Client: What are we starting from, and how does the binder sit?

Consultant: The target is a peptidyl-prolyl cis-trans isomerase: MSDANDEVAVFETDAGRMVAEFWPDVAPKTVENFKKLAGEGFYDGTAFHRVVKNFMIQGGDPLTKDPEEEHRWGTGDPGYKIDAEFNDREHVRGVLSMARASDPDSAGSQFFICLDVAGFLDGQYTGFGQLIDGDDTLGKIGDCETNHGGGGEKSRPVERQGVNSISIVPRAEAGVE

The starting design is a 76-residue minibinder: SRIEELIERLHTIIEFYFEDDDEKARQAIQFLDNFLERLMERNRGDSEEEIVDAIEREEYIILSFIFSLFGNDDDR

Predicted starting complex, target first:
């Protein structure tokens, strides 16, 4: 049985590779849910559908696997919600945190990775991990060209920012140097 | 105080934006107030002017985020 503190997430994306460690001490149910979804292949073939320059990149919506569903991207979930696990970790570049609707207890599968400090989220969003490798990949995704996507926010990548897979592996196997 | 006046101005802006929905206005104000409490706690010991400046630097981004978060029912 693997030690939960010894596992990391390996993102294989169209832009390259990223590796994230988790914070199960402050967000145990959130980390457990993310690992479960990743291990089931739930995130494989999704995309970062929302990229807000100098703020964050957001993905984990299963609807993004289907380009024909683009009008619904941002509304997908895994069929359930999880409760918030607000904590004292700050939202800084590379932090992983759960997307949600206005209800604090509405997170499901969607998550974001911060491109910069976002202190207005602290204590009101569940930060659950951080990148330990692939900052250049994060930057490539974060710098992609975007349009308004039929909404008011300029955040829809013009070119798909695909997530080919998210794998949960022991830290020693992640190849982080 | 200048901090109290700034906070009341921000509350008024939110109340105007959500004037047709008192519950959304209340939730949005609570979100703002939670952020401001954390900001002021992290800046314990700073002058009133320094705290006002810190709030004002974040003001536009925070209001924009709040309007987006509480103005969309289904989007995450």
């Amino acid at each position: 049985m693997s030690d939960a503190n010894d596992e990391v997430a390996v993102f294989e994306t169209d832009a390259g590779r990223m590796v994230a460690e988790f914070w199960p001490d402050v967000a145990p149910k959130t980390v457990e849910n993310f690992k479960k979804l990743a291990g089931e292949g739930f995130y494989d073939g999704t995309a970062f559908h929302r990229v807000v320059k100098n703020f964050m990149i957001q993905g984990g919506d299963p609807l993004t696997k289907d380009p024909e569903e683009e009008h619904r991207w941002g509304t997908g979930d895994p069929g359930y919600k999880i409760d918030a696990e607000f904590n004292d970790r700050e939202h800084v570049r590379g932090v992983l945190s759960m997307a949600r609707a206005s209800d604090p207890d509405s997170a499901g599968s969607q998550f974001f990775i911060c491109l910069d400090v976002a202190g207005f989220l602290d204590g009101q969003y569940t930060g659950f991990g951080q990148l330990i490798d692939g900052d250049d990949t994060l930057g490539k995704i974060g710098d992609c060209e975007t349009n308004h996507g039929g909404g008011g926010e300029k955040s829809r990548p013009v070119e798909r920012q695909g997530v080919n897979s998210i794998s949960i592996v022991p830290r020693a196997e992640a190849g982080v140097e | 105080s200048r901090i109290e006046e700034l906070i009341e101005r921000l509350h008024t802006i939110i109340e105007f934006y959500f004037e047709d929905d008192d519950e959304k206005a209340r939730q949005a104000i609570q979100f703002l107030d939670n952020f401001l409490e954390r900001l002021m706690e992290r800046n314990r010991g700073d002058s009133e002017e320094e705290i006002v400046d810190a709030i004002e630097r974040e003001e536009y981004i925070i209001l924009s985020f709040i309007f987006s978060l509480f103005g969309n029912d289904d989007d995450r």

Every structure and outcome here is computed, so statements about binding reflect a modelled interface and no measurement. The binder presents its second and third helices and its tail. Its Phe31, Phe35, Ile61, Ile62 and Phe65 cover a largely hydrophobic patch around the target's Phe120 and Tyr125, while its Arg38 and Arg42 pair with acidic target residues. Each variant is compared with the reference, the best design so far.

Client: What happens with Phe35 to Tyr, Leu69 to Phe and Asp75 to Ala together?

Consultant: The modelled interface deteriorates sharply. In the reference, Phe35 rests on the target's Gly119 and Phe120, Leu69 on its Ala101 and Ser102, and Asp75 on its Gly74. The variant has no reliable placement, and the loss cannot be assigned to any one mutation.

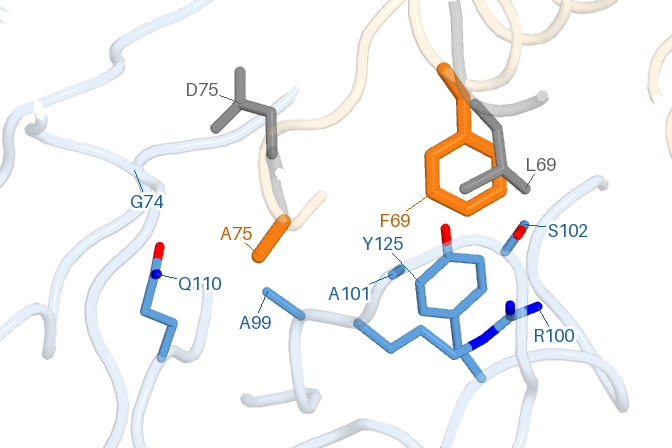
Asp75 to Ala and Leu69 to Phe near the target's Gly74, Ala101 and Ser102, with old side chains gray, new ones orange and target residues blue. In every panel, a dashed line is a polar contact in that particular model; the description keeps to bonds found in a majority of the models.

Client: And Arg38 to Tyr?

Consultant: That is predicted to be severely damaging. Arg38 forms a salt bridge with the target's Asp88 and a hydrogen bond to the backbone of its Asp122. Tyrosine has no positive charge to offer this acidic region, which may be why no convincing pose remains.

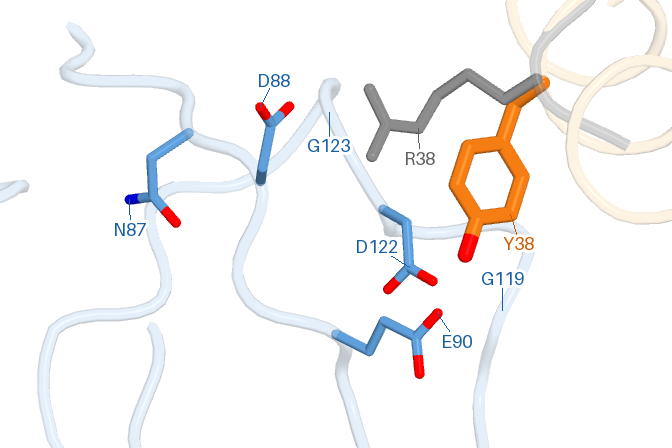
Arg38 to Tyr, laid onto the earlier pose, with the target's Asp88, Glu90 and Asp122.

Client: How does Ile62 to Lys fare?

Consultant: Predicted binding is reduced. Ile62 lies against the target's Phe120, whereas lysine finds no lasting contact, and the binder's Ile61 loses that ring too. A long, charged side chain probably suits this hydrophobic spot poorly.

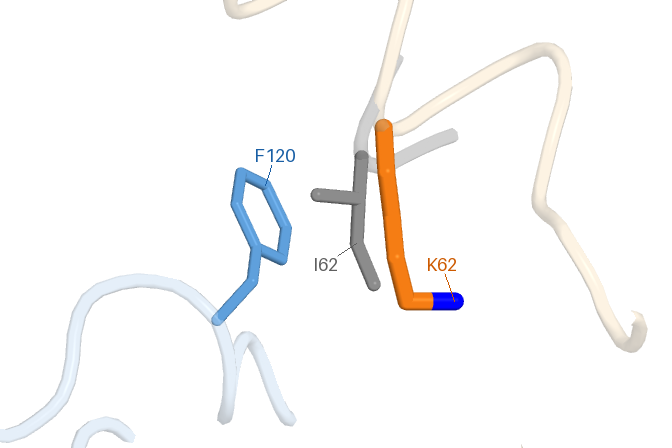
Ile62 to Lys with the target's Phe120.

Client: What about combining Glu58 to Leu, Leu69 to Ile and Asp75 to Asn?

Consultant: The combination is computed to be highly unfavorable. The binder's Glu58 only grazes the target's Phe120, while Leu69 and Asp75 meet the target loops carrying Ala101 and Gly74. The variant cannot be placed with confidence. Isoleucine branches closer to the backbone than leucine and might fit differently, but its effect is not isolated.

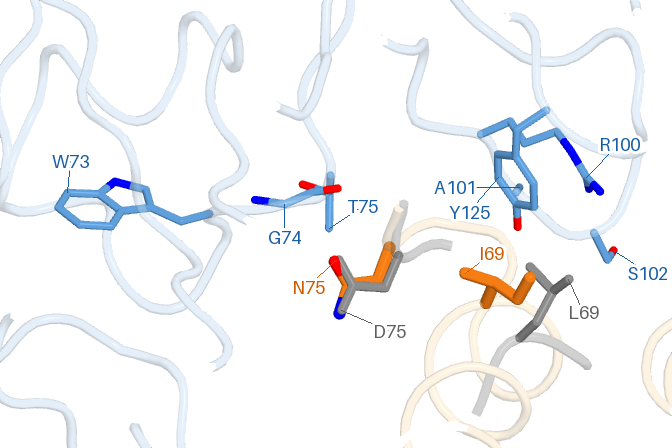
Leu69 to Ile and Asp75 to Asn near the target's Gly74, Ala101 and Ser102.

Client: What does Phe65 to Tyr do?

Consultant: It is predicted to impair binding greatly. Phe65 nestles among the target's Phe55, Phe120, Leu121 and Tyr125, and with tyrosine there is no dependable pose. The added hydroxyl presumably lacks room or a hydrogen-bonding partner in that hydrophobic pocket.

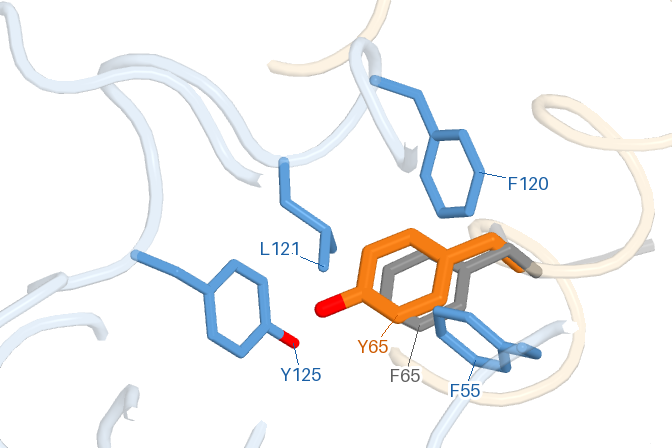
Phe65 to Tyr, laid onto the earlier pose, with the target's Phe55, Phe120, Leu121 and Tyr125.

Client: And Arg76 to Glu, at the end of the tail?

Consultant: The modelled interface deteriorates. Arg76 forms a salt bridge with the target's Asp77, hydrogen-bonds to its Gln58, Gly74 and Ser106, and lies along its Arg100 and Ala101. Glutamate keeps no steady contact. Although the arginine sits near the target's like-charged Lys81, reversing the charge seems to cost the tail its hold.

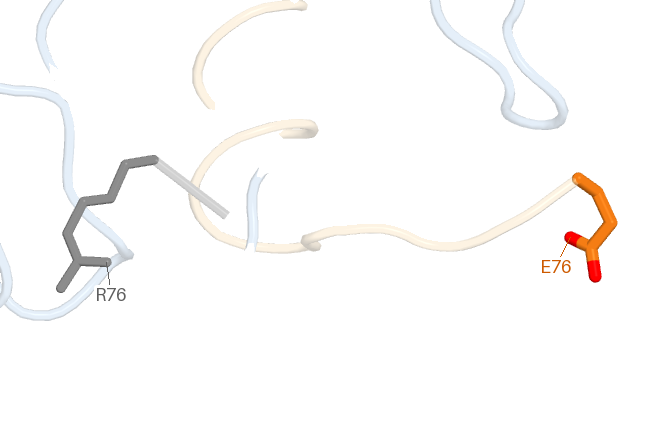
Arg76 to Glu, with the old binder laid onto the new pose and no target residue close enough to draw.

Client: Suppose we combine Arg42 to Pro, Phe70 to Arg and Arg76 to Gln?

Consultant: Predicted binding is greatly reduced. Arg42 ordinarily pairs with the target's Glu90 and Asp122, Phe70 touches its Ser102, and Arg76 holds the tail in place. No trustworthy pose survives. Removing salt bridges and putting proline in a helix are both plausible causes, but they cannot be separated here.

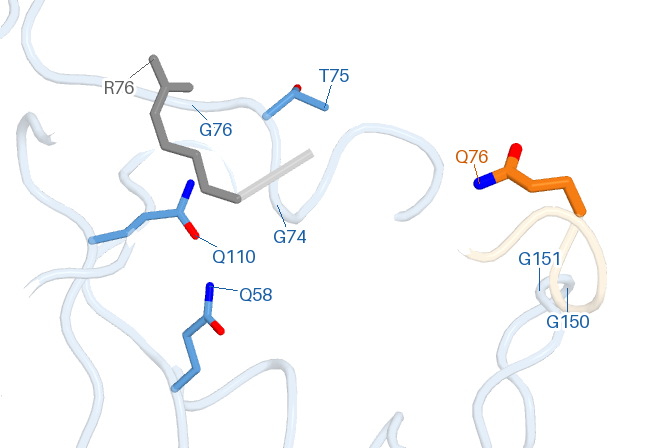
Arg76 to Gln, laid onto the earlier pose, near the target's Gln58, Gly74 and Gln110.

Client: What comes of Leu69 to His?

Consultant: It is computed to be very unfavorable. Leucine fits against the target's Ala101 and Ser102, while histidine leaves the binder's position uncertain. A flat, polar ring is probably a poor substitute for leucine's shape and hydrophobic surface.

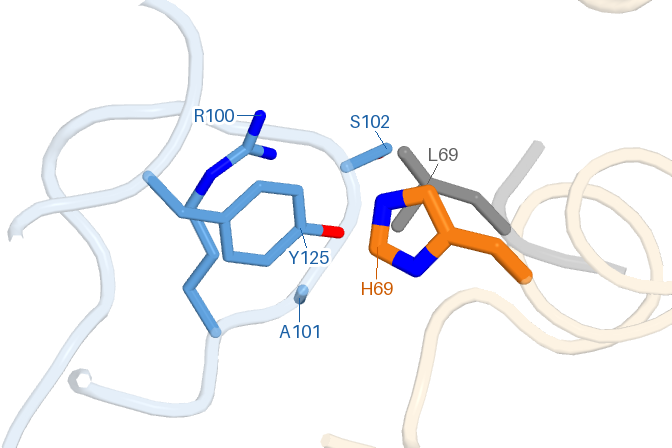
Leu69 to His with the target's Arg100, Ala101, Ser102 and Tyr125.

Client: And Asp73 to Glu?

Consultant: Predicted binding is essentially unchanged, so the reference stays. Either side chain merely brushes the target's Ala101. The mutation preserves the charge at a peripheral position, where extra length apparently matters little.

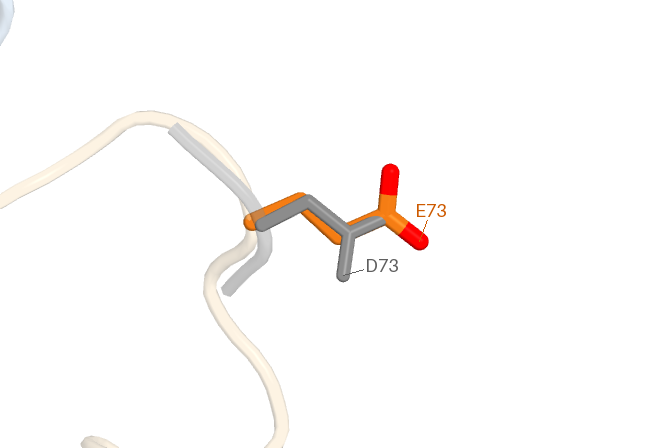
Asp73 to Glu, with no target residue close enough to draw.

Client: How about Glu58 to Lys, Ile62 to Thr and Asp74 to Gln?

Consultant: Together they are predicted to be damaging. Position 58 trades a faint contact with the target's Phe120 for one with its Val117. Thr62 still meets Phe120, and Gln74, like the aspartate, skims the target's Gly74 and Thr75. The binder's Arg42 even gains packing against Glu90 and Asp122, so the contacts do not explain the decline.

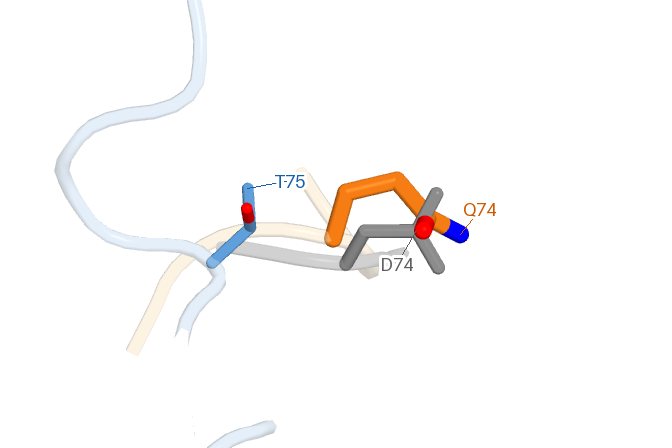
Asp74 to Gln with the target's Thr75.

Client: What is the result of Ile61 to Tyr?

Consultant: This mutation is predicted to impair binding. Tyrosine leans on the target's Phe120 as isoleucine does, but the binder's Arg42 loses its salt bridge to the target's Glu90. The bulkier ring may shift the binder enough to disturb that pairing.

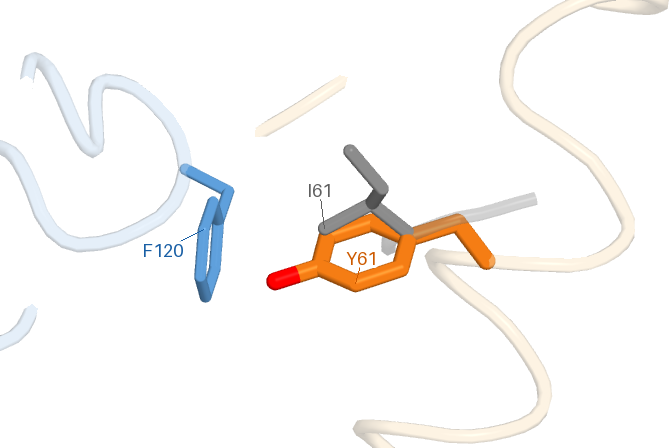
Ile61 to Tyr with the target's Phe120.

Client: What about Ser68 to Trp?

Consultant: The modelled interface improves, and this variant becomes the reference. Serine has no consistent contact, whereas tryptophan reaches the target's Arg50. A broad aromatic ring suits an arginine side chain, and it likely adds contact surface that serine is too short to reach.

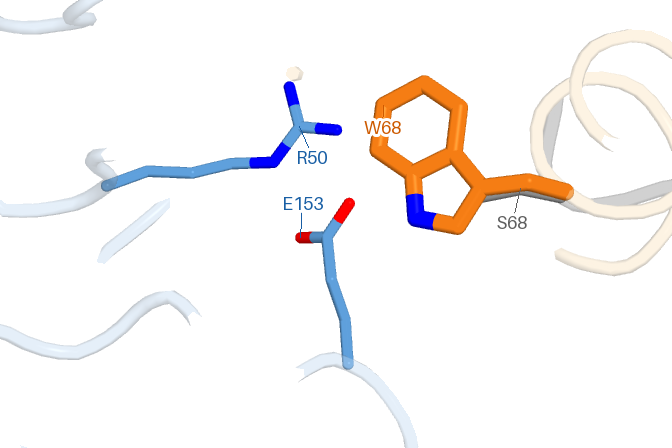
Ser68 to Trp with the target's Arg50 and Glu153.

Client: With Trp68 in place, what does Phe65 to Tyr do?

Consultant: It is again computed to be highly unfavorable. Phenylalanine occupies the pocket formed by the target's Phe55, Phe120, Leu121 and Tyr125, and tyrosine yields no credible pose. The same result in both backgrounds strengthens the inference that the hydroxyl does not fit.

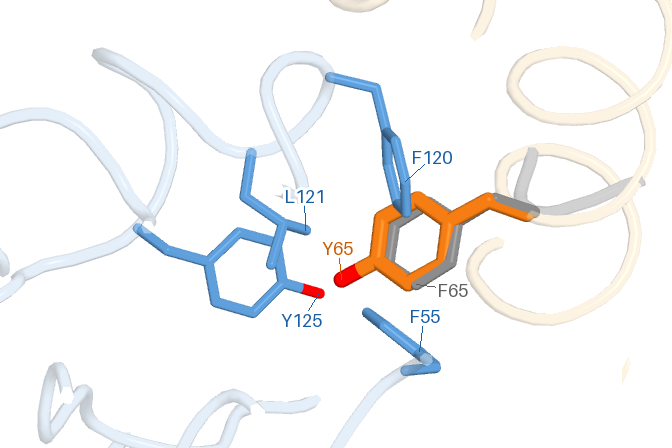
Phe65 to Tyr, laid onto the earlier pose, among the target's Phe55, Phe120, Leu121 and Tyr125.

Client: And Leu69 to Val?

Consultant: Predicted binding is much reduced. Where leucine sits firmly on the target's Ala101 and Ser102, valine only just reaches them and Tyr125. The binder's Trp68 picks up the target's Glu153, without making up the loss. Together with the histidine result, this suggests the site needs leucine's reach as well as its nonpolar character.

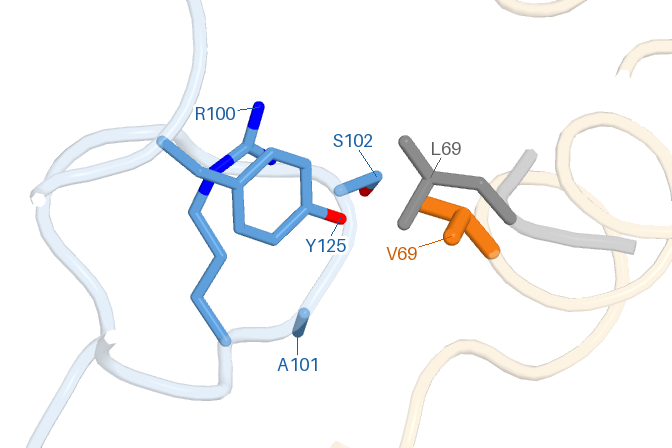
Leu69 to Val with the target's Arg100, Ala101, Ser102 and Tyr125.

Client: How does Ile62 to Ala turn out?

Consultant: It is predicted to be strongly advantageous, and it joins Trp68 in the reference. Alanine keeps the contact with the target's Phe120. Meanwhile the binder's Glu58, one helical turn away, now rests on the target's Gly119 and hydrogen-bonds to the backbone of Gly119 and Phe120. A small, nonpolar side chain probably lets the helix settle closer, which lysine would not allow.

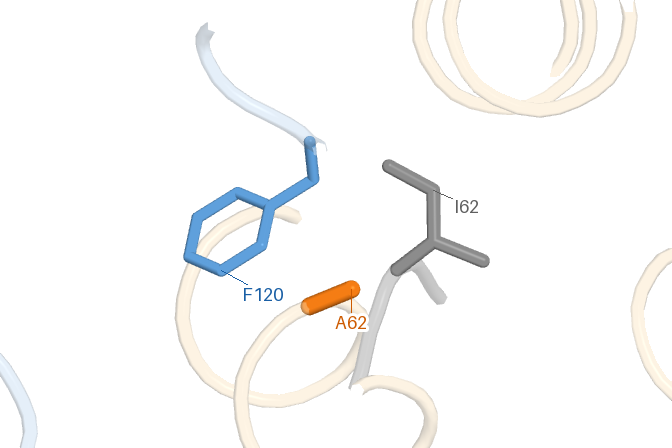
Ile62 to Ala with the target's Phe120.

Client: What about Lys24 to Arg, Ile61 to Leu and Asp75 to Ala?

Consultant: Predicted binding is improved, and all three mutations enter the reference. Position 24 makes no stable contact either way. Leu61 touches the target's Phe55 and Phe120, as Ile61 does by this stage, and Ala75 skims less of the target than aspartate did. The binder's Phe31 gains contact with Phe120, while its Arg76 loses both a backbone hydrogen bond to the target's Gly74 and its proximity to the like-charged Lys81. Better packing or less repulsion could contribute, but no single mutation can take the credit.

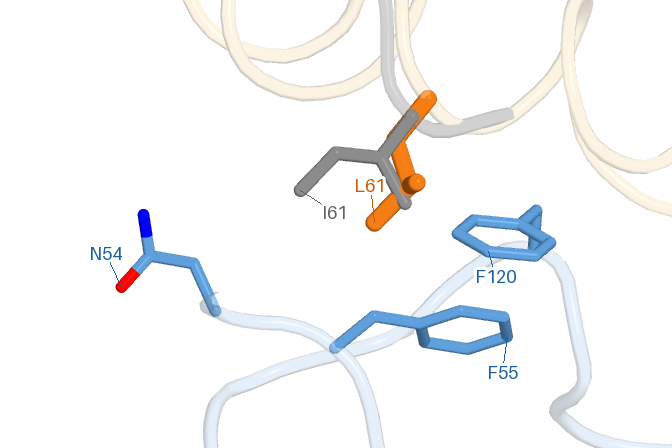
Ile61 to Leu with the target's Asn54, Phe55 and Phe120.

Client: And Arg38 to Pro, Arg42 to Gln and Glu58 to Tyr?

Consultant: The modelled interface deteriorates severely. In the reference, the arginines pair with the target's Asp88, Glu90 and Asp122, and Glu58 holds the backbone of its Gly119 and Phe120. None of the replacements keeps a steady contact, and the binder adopts a different pose. Lost polar interactions and a proline-distorted helix may both be involved.

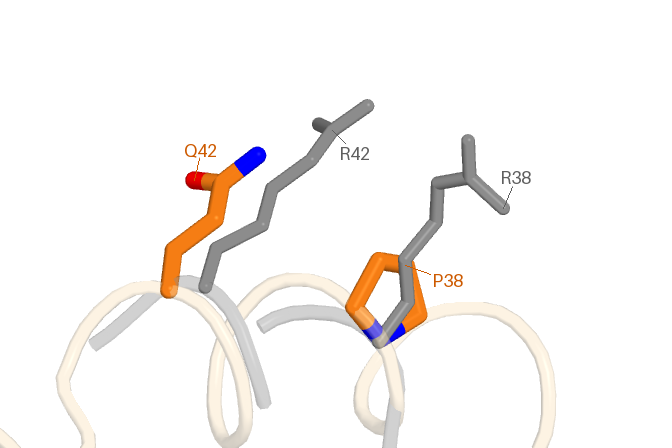
Arg38 to Pro and Arg42 to Gln, with the old binder laid onto the new pose and no target residue close enough to draw.

Client: Which design comes out best overall?

Consultant: The one carrying Lys24 to Arg, Ile61 to Leu, Ile62 to Ala, Ser68 to Trp and Asp75 to Ala. Its interface is modelled with confidence, and its predicted binding is far better than at the start. Its sequence is: SRIEELIERLHTIIEFYFEDDDERARQAIQFLDNFLERLMERNRGDSEEEIVDAIEREEYLALSFIFWLFGNDDAR

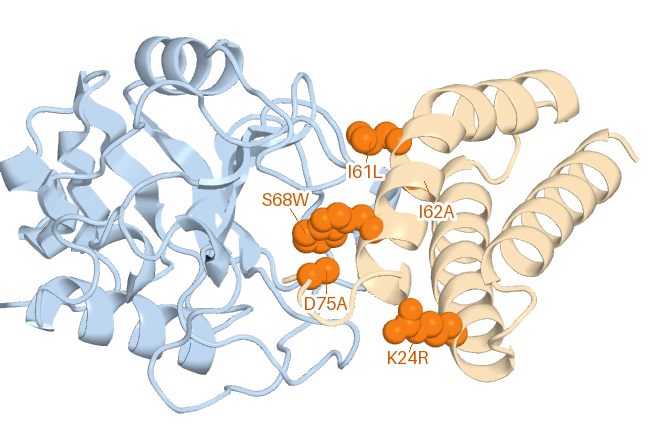
The whole final complex, with the target pale blue, the binder pale orange and side chains that differ from the start as orange spheres.

Client: So what does this target want from a binder?

Consultant: The predictions favor a close-fitting hydrophobic core around the target's Phe120, made of the binder's Phe31, Phe35 and Phe65, an aliphatic residue at 61 and a small alanine at 62. That arrangement appears to let Glu58 reach the target's backbone. They also favor leucine at 69 against the target's Ala101 and Ser102, and tryptophan at 68 against its Arg50.

Around the core, they favor arginines at 38 and 42 facing the target's Asp88, Glu90 and Asp122, and arginine at 76 to hold the tail. Phe31 and Asn34 also hydrogen-bond to the target's Gln124, though neither is varied here, and position 73 accepts either acidic residue.

The predictions argue against tyrosine at 38, 61 or 65, lysine at 62, histidine or valine at 69, and glutamate at 76. Proline in the second helix also looks risky, although it appears only alongside other mutations.